# Exploring a nanobody interface, mutant by mutant

The target is 2-C-methyl-D-erythritol 4-phosphate cytidylyltransferase from Bacteroidota.

Target sequence: MSSRSKIAIIVAGGSGQRMGSTVPKQFLELAGKPVLYHTIAAFLAAYEDMHIILVLPEAHKASVATVLTAFDRPPSITLVDGGETRFHSVLNGLKLIKQDAVIFVHDGVRPLVSPALIRTCYEQALAKGSAIPAIALKDSIREVDDEGNMAADRTRFRIIQTPQTFLSEILLPAFDQPYDPLFTDEATVVERFGEEVNLVEGEEQNIKITKPQDLVIAAAFLHQGL

Starting nanobody, numbered sequentially along the chain: EVQLLESGGGEVQPGGSLRLSCAASGFEDDDGDMSWYRQAPGKQREWVSHINYKGNTGYAESVKGRFTISRDNAKNTLYLQMSSLRAEDTAVYYCARMDIEGRIAYLVWGQGTLVTVKP

Folding the sequences together gives this model.
Amino acid sequence: MSSRSKIAIIVAGGSGQRMGSTVPKQFLELAGKPVLYHTIAAFLAAYEDMHIILVLPEAHKASVATVLTAFDRPPSITLVDGGETRFHSVLNGLKLIKQDAVIFVHDGVRPLVSPALIRTCYEQALAKGSAIPAIALKDSIREVDDEGNMAADRTRFRIIQTPQTFLSEILLPAFDQPYDPLFTDEATVVERFGEEVNLVEGEEQNIKITKPQDLVIAAAFLHQGL
Amino acid sequence: EVQLLESGGGEVQPGGSLRLSCAASGFEDDDGDMSWYRQAPGKQREWVSHINYKGNTGYAESVKGRFTISRDNAKNTLYLQMSSLRAEDTAVYYCARMDIEGRIAYLVWGQGTLVTVKP
């Protein structure tokens, strides 16, 4: 159990076009430090022996300096080129993993993931093989098709977050499958391979930064200590 | 081989000034981000200031208004102008810059230069 490596694959490929900036969104400032700094810091705060694999476009590798210089004790970070899709980006990171590990796959623009959630994901992955953070829907939902719409039971649904966490012997063989556009996240790849996907309670503050107002919301959560 | 070499440390009275320098060599680009850190006796190393490739700067709250970071890209040299020095500024000051070796990104450190502010 304690002999397994802890490896975080952080996917940071977005261009930031929705943010209205020439700076990629993972490098925009949140509370005076890059978004990606906060993301990486959460994993290192959870486990000192966390290995960081950062998957990002070649063009953005020089910008990693802004992340390293934001740390009082800067980590070493393994850099990997991004791929055509999330699946290909994750696969590029997975190719580096040769040992038994617990693998966290995480969005680089989820800077508010808590160390406690990361630890919960680790422990459940050890116990059950996987841990996928999920939160309840707050609003009523409708099922919609070309013919119309109808009420849906929101208690049967969850919103999926990251880090999607797996034992290496589950995740690695699943990513040997050919790419399919229906693969939207690591859980869909693993489930297609025939492995059980296990949920954990996620956190409302663990938002994905996709729009300018998300930075304002994220800053508010940091101020409150959430 | 990449190298960072700090100089300019010494003893100074409270309220005094010093200018630190860091000569960089062996890096592939001339304008990579650079930073200053410090480590006081018995304390962990802490960030002091940075300057990015565009010349934009940042400072730790404890040094804002007293310290100024600058660079001369033609000489590949980083500077830290320190003024209004206080006893709590006593530390070994380190220059740092990112390097990538193979796939690994990390900060390269200099040997440090000691600044002592007399009580």

Every complex here is a computed model, and every binding outcome is a prediction rather than a measurement.

## 1. R103S/A105I

In the binder's CDR3, R103 touches target T78 and L96, and A105 touches L79. Their backbones hydrogen-bond to those of target L79 and I77, respectively. What would you expect R103S/A105I to do to binding?

It is predicted to weaken greatly, and no reliable pose emerges. Backbone pairing holds the chains close together, perhaps too close for a branched isoleucine, although losing arginine could also matter.

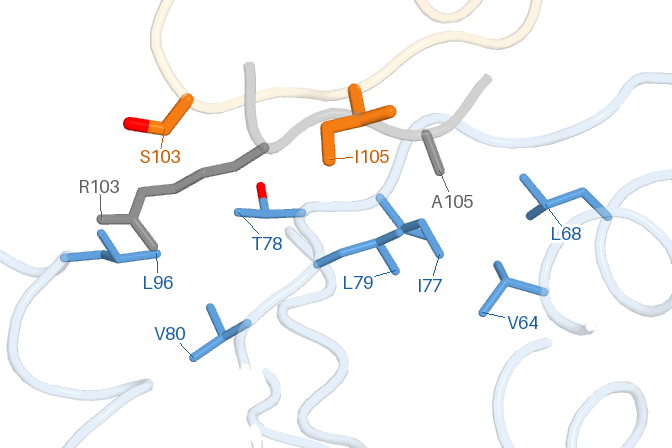
A105I and R103S near target I77, T78, L79 and L96, with old side chains gray, new ones orange and target residues blue. In every panel, a dashed line is a polar contact in that particular model; the text goes by what most predictions agree on, which may be fewer bonds.

## 2. R103S/A105F

This mutant alters the same residues along target I77 to L79, now putting an aromatic ring at binder position 105. Is binding better after R103S/A105F, or not?

Not better: the prediction is far worse, again without a dependable pose. Phenylalanine may be too bulky, but the shared serine replacement prevents a firm conclusion.

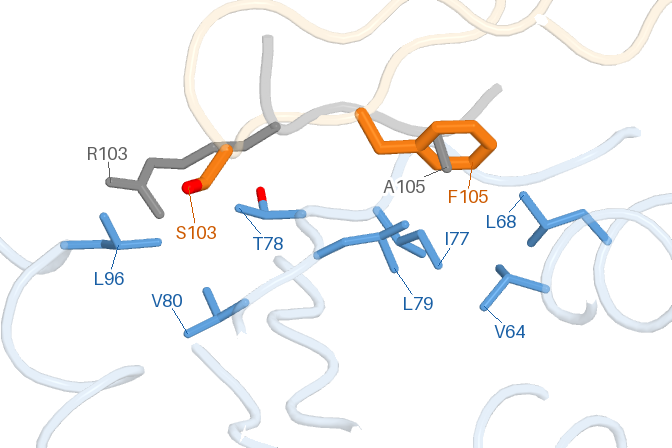
A105F and R103S near target L68, I77, T78 and L79.

## 3. Y106E/L107S

Further along CDR3, Y106 rests against target S76, while L107 meets L68, T69 and P74. Suppose Y106E/L107S were introduced. What would happen?

Predicted binding falls sharply, and the binder's placement becomes uncertain. Glutamate and serine both favor water, so together they probably strip away useful nonpolar contact.

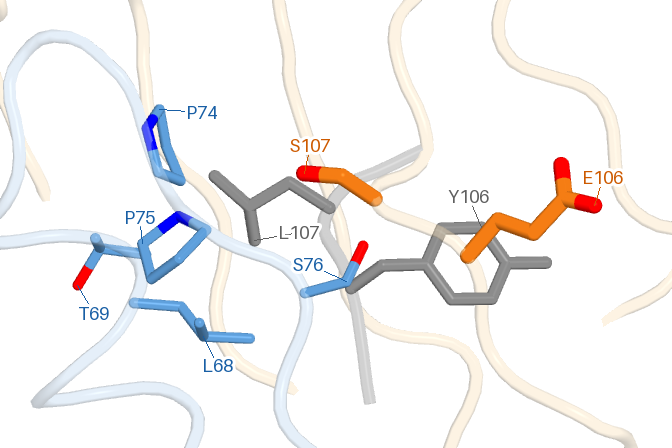
L107S and Y106E overlaid on the parent's pose, near target L68, T69, P74 and S76.

## 4. M98L/R103M

CDR3's M98 lies against the target helix at A62, V64, A65 and L68, while R103 reaches target T78 and L96. Does binding rise after M98L/R103M?

No, it is predicted to fall steeply, with no trustworthy pose. Branched leucine may follow the helix less well than flexible methionine, though either replacement could be responsible.

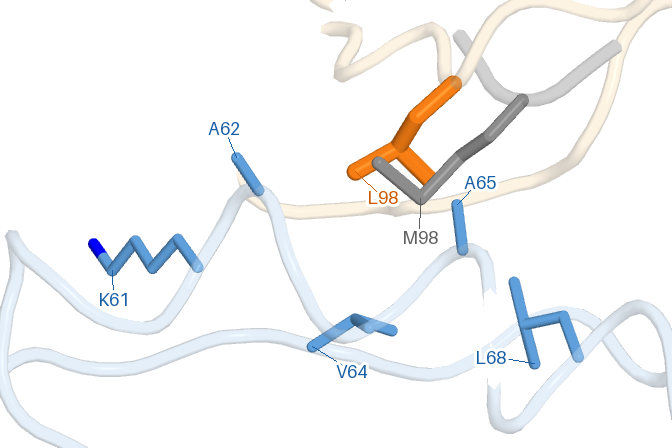
M98L beside target A62, V64, A65 and L68.

## 5. M98S/I104T

Binder M98 covers that same helical patch, and I104 in CDR3 touches target T78. Would you rate M98S/I104T positive, negative or null for affinity?

Strongly negative, by prediction. Serine retains only target A65, threonine merely grazes S76 and I77, and binder Y106 loses S76. The smaller, polar side chains seem to leave both helix and strand poorly covered.

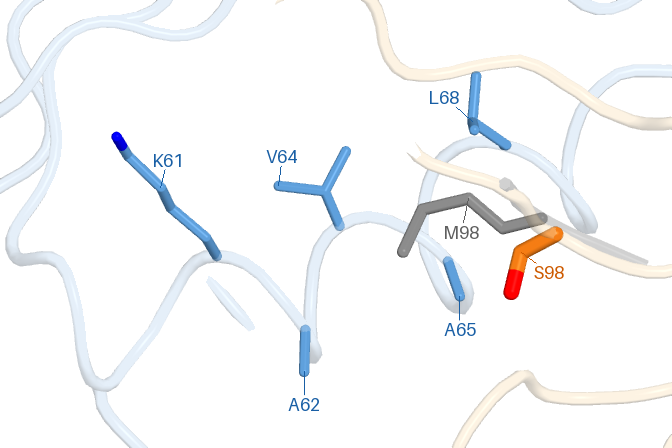
M98S facing target A62, V64, A65 and L68.

## 6. D33L/Y106F

D33 in CDR1 sits against target A65, and binder Y106 against target S76. Which tag fits D33L/Y106F: better, worse or tie?

Better in the model, so this mutant becomes the parent. L33 now meets target T69, while F106 keeps S76. Leucine plausibly suits this uncharged stretch of helix because it avoids the cost of shielding a charge from water, but the two replacements are not separated here.

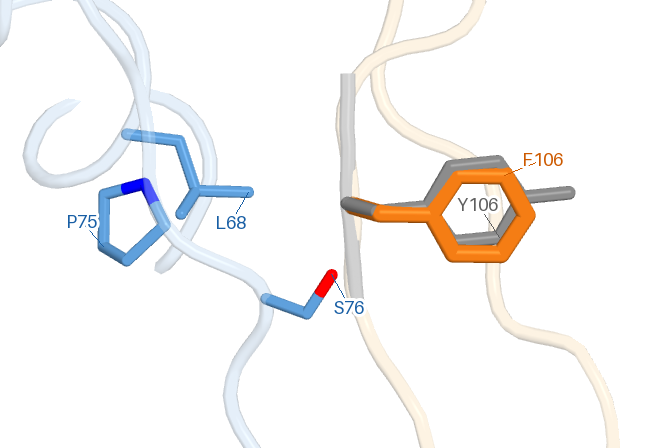
Y106F near target L68, P75 and S76.

## 7. H50Q/A105L

H50 in CDR2 only brushes target T69, while binder A105 pairs with the backbone of target I77 and touches L79. What, if anything, should H50Q/A105L do to binding?

It is expected to weaken severely, and no convincing pose is found. Another enlargement of A105 fares badly, now with R103 intact. That supports the crowding idea, although H50Q may contribute.

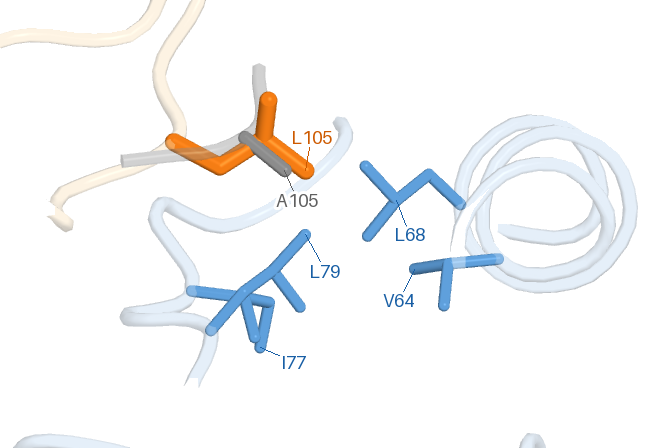
A105L among target V64, L68, I77 and L79.

## 8. L33T/R103Y/A105V/F106L

Binder L33 touches target T69, R103 and A105 pair with the target strand, and F106 meets target S76. Does L33T/R103Y/A105V/F106L improve binding, or not?

It does not: computed binding is far worse, and the pose is unresolved. Even valine may be too large at 105, but four simultaneous replacements leave the cause open.

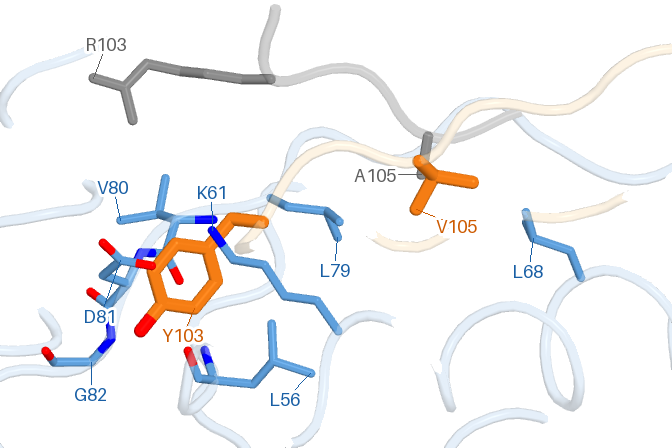
R103Y and A105V overlaid on the parent's pose, near target K61, L68, L79 and V80.

## 9. M98Y/I104T

Return to binder M98, on the target helix between A62 and L68, and I104, on target T78. If M98Y/I104T were introduced, what would follow?

Modelled binding weakens. Tyrosine keeps methionine's contacts and adds a hydrogen bond to the backbone of target K61. However, T104 only skims S76 and I77, and binder L33 loses target T69. These losses may outweigh the new bond.

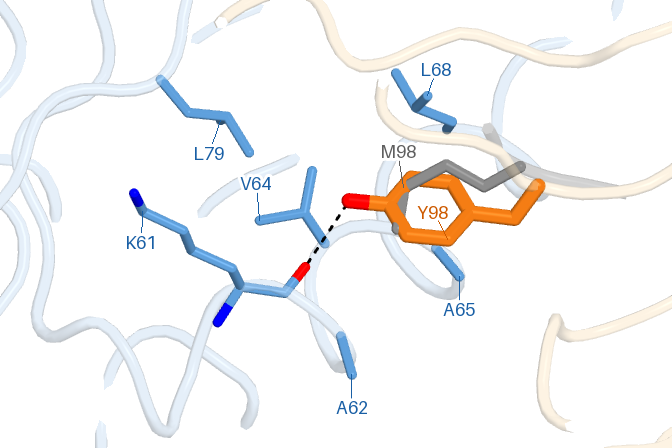
M98Y beside target K61, A62, V64, A65 and L68.

## 10. K54D/F106Y

K54 in CDR2 has no lasting contact with the target, and binder F106 leans on target S76. Does binding rise with K54D/F106Y?

Yes, it is predicted to rise, and both replacements carry forward. D54 also lacks a steady partner, and the restored Y106 still meets S76, so the contacts do not explain the gain.

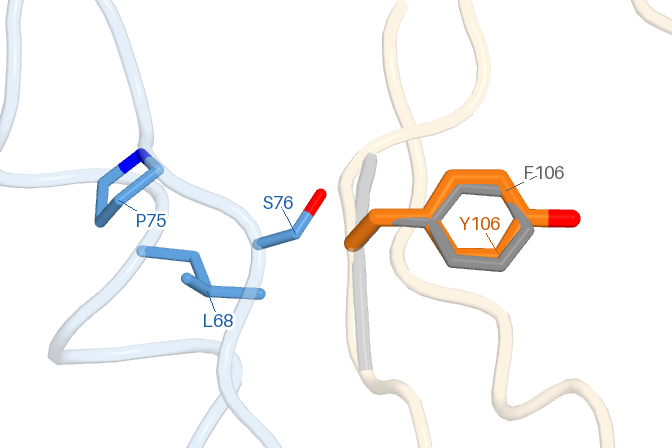
F106Y near target L68, P75 and S76.

## 11. S35A/I100L/R103M/L107R

S35 in CDR1 grazes target T69. In CDR3, I100 touches target L79, R103 touches T78 and L96, and L107 touches L68, T69 and P74. Is S35A/I100L/R103M/L107R positive, negative or null for affinity?

The prediction is heavily negative, with no credible pose. Placing charged arginine on leucine's largely nonpolar patch is a reasonable suspect, though its effect is not isolated.

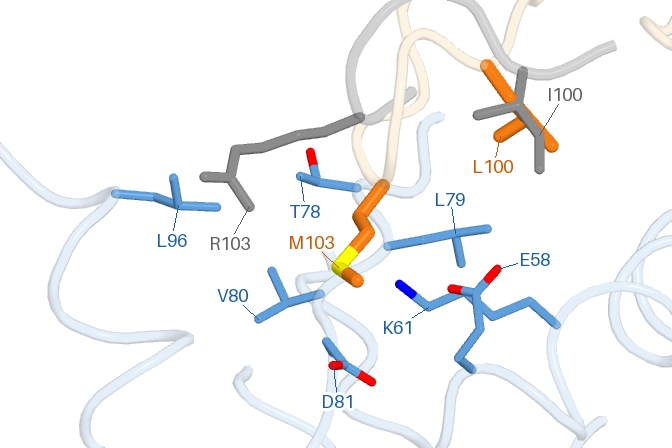
R103M and I100L near target K61, T78, L79 and L96.

## 12. L33D/G58K/R103N/I104T

In this parent, L33 spans target A65, T66 and T69, while G58 in CDR2 has no steady partner. Binder R103 and I104 share target T78, with R103 also reaching L96. Is L33D/G58K/R103N/I104T better, worse or a tie?

Worse, as computed. K58 gains a salt bridge to target E29 and a hydrogen bond to the G32 backbone, and binder H50 bonds to T69. Yet D33 keeps only A65, N103 keeps only its backbone bond to L79, T104 makes faint contact, and binder Y106 leaves S76. Lost packing seems to outweigh the polar gains.

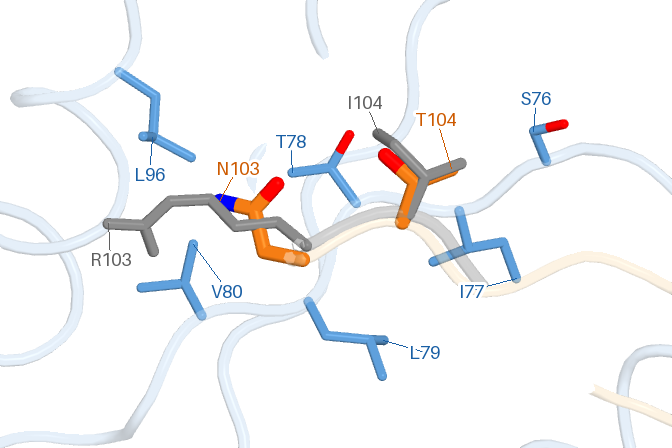
R103N and I104T along target S76, I77, T78 and L79.

## 13. G58K/M98Y/D99R/R103N

Neither binder G58 nor CDR3's D99 steadily touches the target, while M98 lies on its helix and R103 along its strand. What do you expect from G58K/M98Y/D99R/R103N?

Predicted binding strengthens, making this the new parent. K58 again engages target E29 and G32, Y98 covers the helix and bonds to the K61 backbone, and N103 preserves the L79 pairing. R99 finds no steady partner. Target T69 trades binder L33 and L107 for W47 and H50, and L33 also loses T66.

Three of these replacements appeared earlier in losing mutants, always alongside I104T. Their new bonds may pay off when I104 is retained, although D99R could also help.

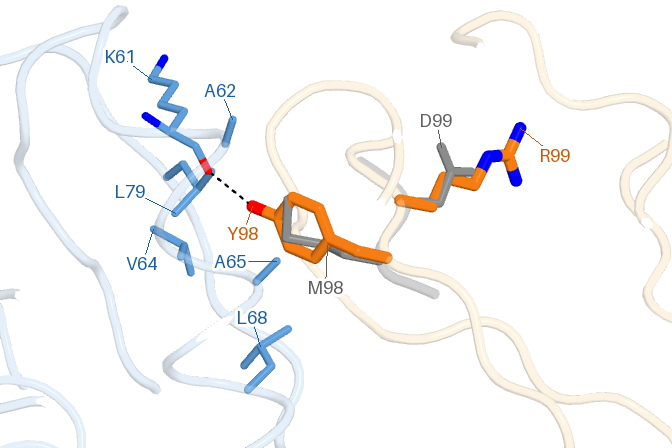
M98Y and D99R with target K61, A62, V64, A65 and L68.

## 14. L33D/Y98A

Binder L33 now touches target A65, and Y98 stretches along the helix from K61 to L68. Is binding any better after L33D/Y98A?

No, it is predicted to be far worse. A98 reaches only A65, and binder W47 loses target T69. D33 gains a hydrogen bond to T66, but that apparently cannot make up for tyrosine's broad coverage and its bond to K61.

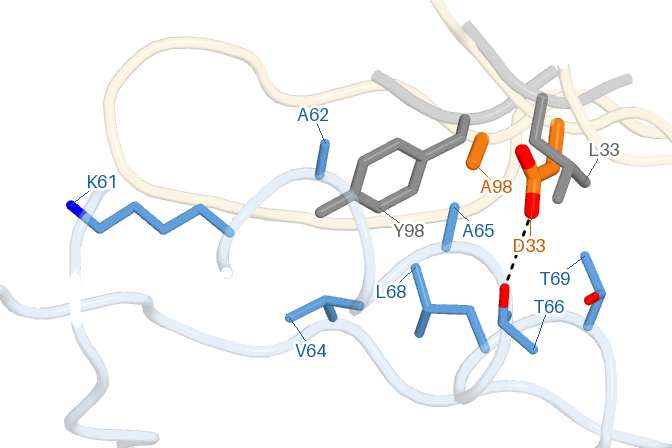
Y98A and L33D along target K61, A65, T66 and L68.

## 15. L33D/R99V

Here the change at L33, beside target A65, is paired with one at binder R99, which has no persistent contact. Suppose we make L33D/R99V. What happens to binding?

It weakens in the model. D33 still touches A65, V99 stays unengaged, and binder L107 regains target T69, so contacts offer little explanation. A charge beside the helix, or the binder's more negative overall charge, may be unfavorable.

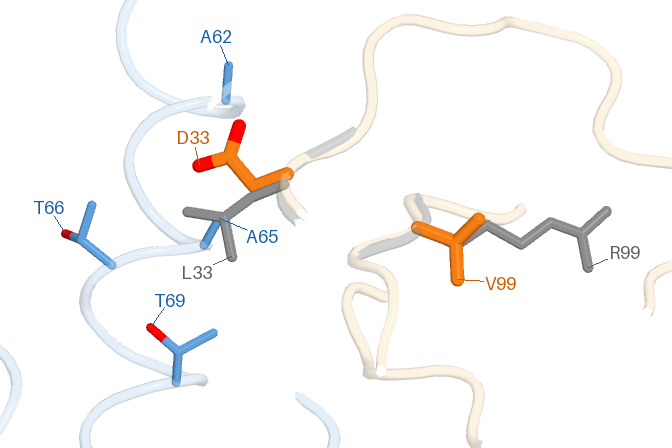
L33D and R99V with target A62, A65, T66 and T69.

## 16. D30S/L33D/R99N/I104T

Binder D30, in CDR1, and R99 lack steady partners, while L33 meets target A65 and I104 meets T78. How would you rate D30S/L33D/R99N/I104T for affinity: positive, negative or null?

The predicted effect is large and negative. S30 and N99 remain unengaged, D33 keeps A65, and T104 gives up T78 for a glancing touch on S76 and I77. Binder H50 and L107 gain helix contacts without rescuing the mutant. L33D and I104T, both recurring in losing mutants, are plausible causes.

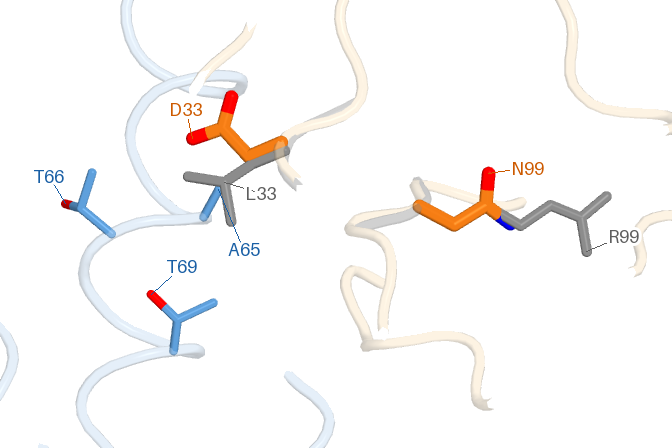
L33D and R99N with target A65, T66 and T69.

## What this target wants

The best design is mutant 13, which carries D33L/K54D/G58K/M98Y/D99R/R103N relative to the start and is predicted to bind far better.

Final sequence: EVQLLESGGGEVQPGGSLRLSCAASGFEDDDGLMSWYRQAPGKQREWVSHINYDGNTKYAESVKGRFTISRDNAKNTLYLQMSSLRAEDTAVYYCARYRIEGNIAYLVWGQGTLVTVKP

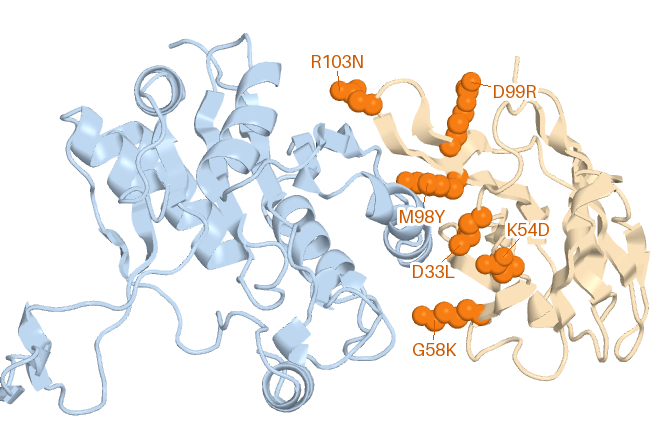
The final complex, with the target pale blue, the binder pale orange and side chains that differ from the start as orange spheres.

The predictions favor a CDR3 whose backbone pairs with target L79 and I77 through positions 103 and 105. Arginine or asparagine can serve at 103, while 105 appears to need a small residue such as alanine. Around this pairing, they favor nonpolar or aromatic side chains: binder I100 on target K61 and L79, I104 on T78, Y106 on S76, and L107 on L68 and P74.

Against the target helix, the models prefer tyrosine or methionine at 98 and leucine at 33. At the edges, binder K58 pairs with target E29, H50 bonds to T69, and framework Y37, W47 and W109 hold the target loop from F71 to P74. Binder D54 and R99 accompany gains that no direct contact of theirs explains.

The predictions disfavor enlarging 105, shrinking 98, returning aspartate to 33, and making 104 or 107 polar. Because every mutant combines replacements, these preferences are inferred from patterns across them. The broadest is that a new hydrogen bond or salt bridge seems to help only when the main packing on helix and strand survives.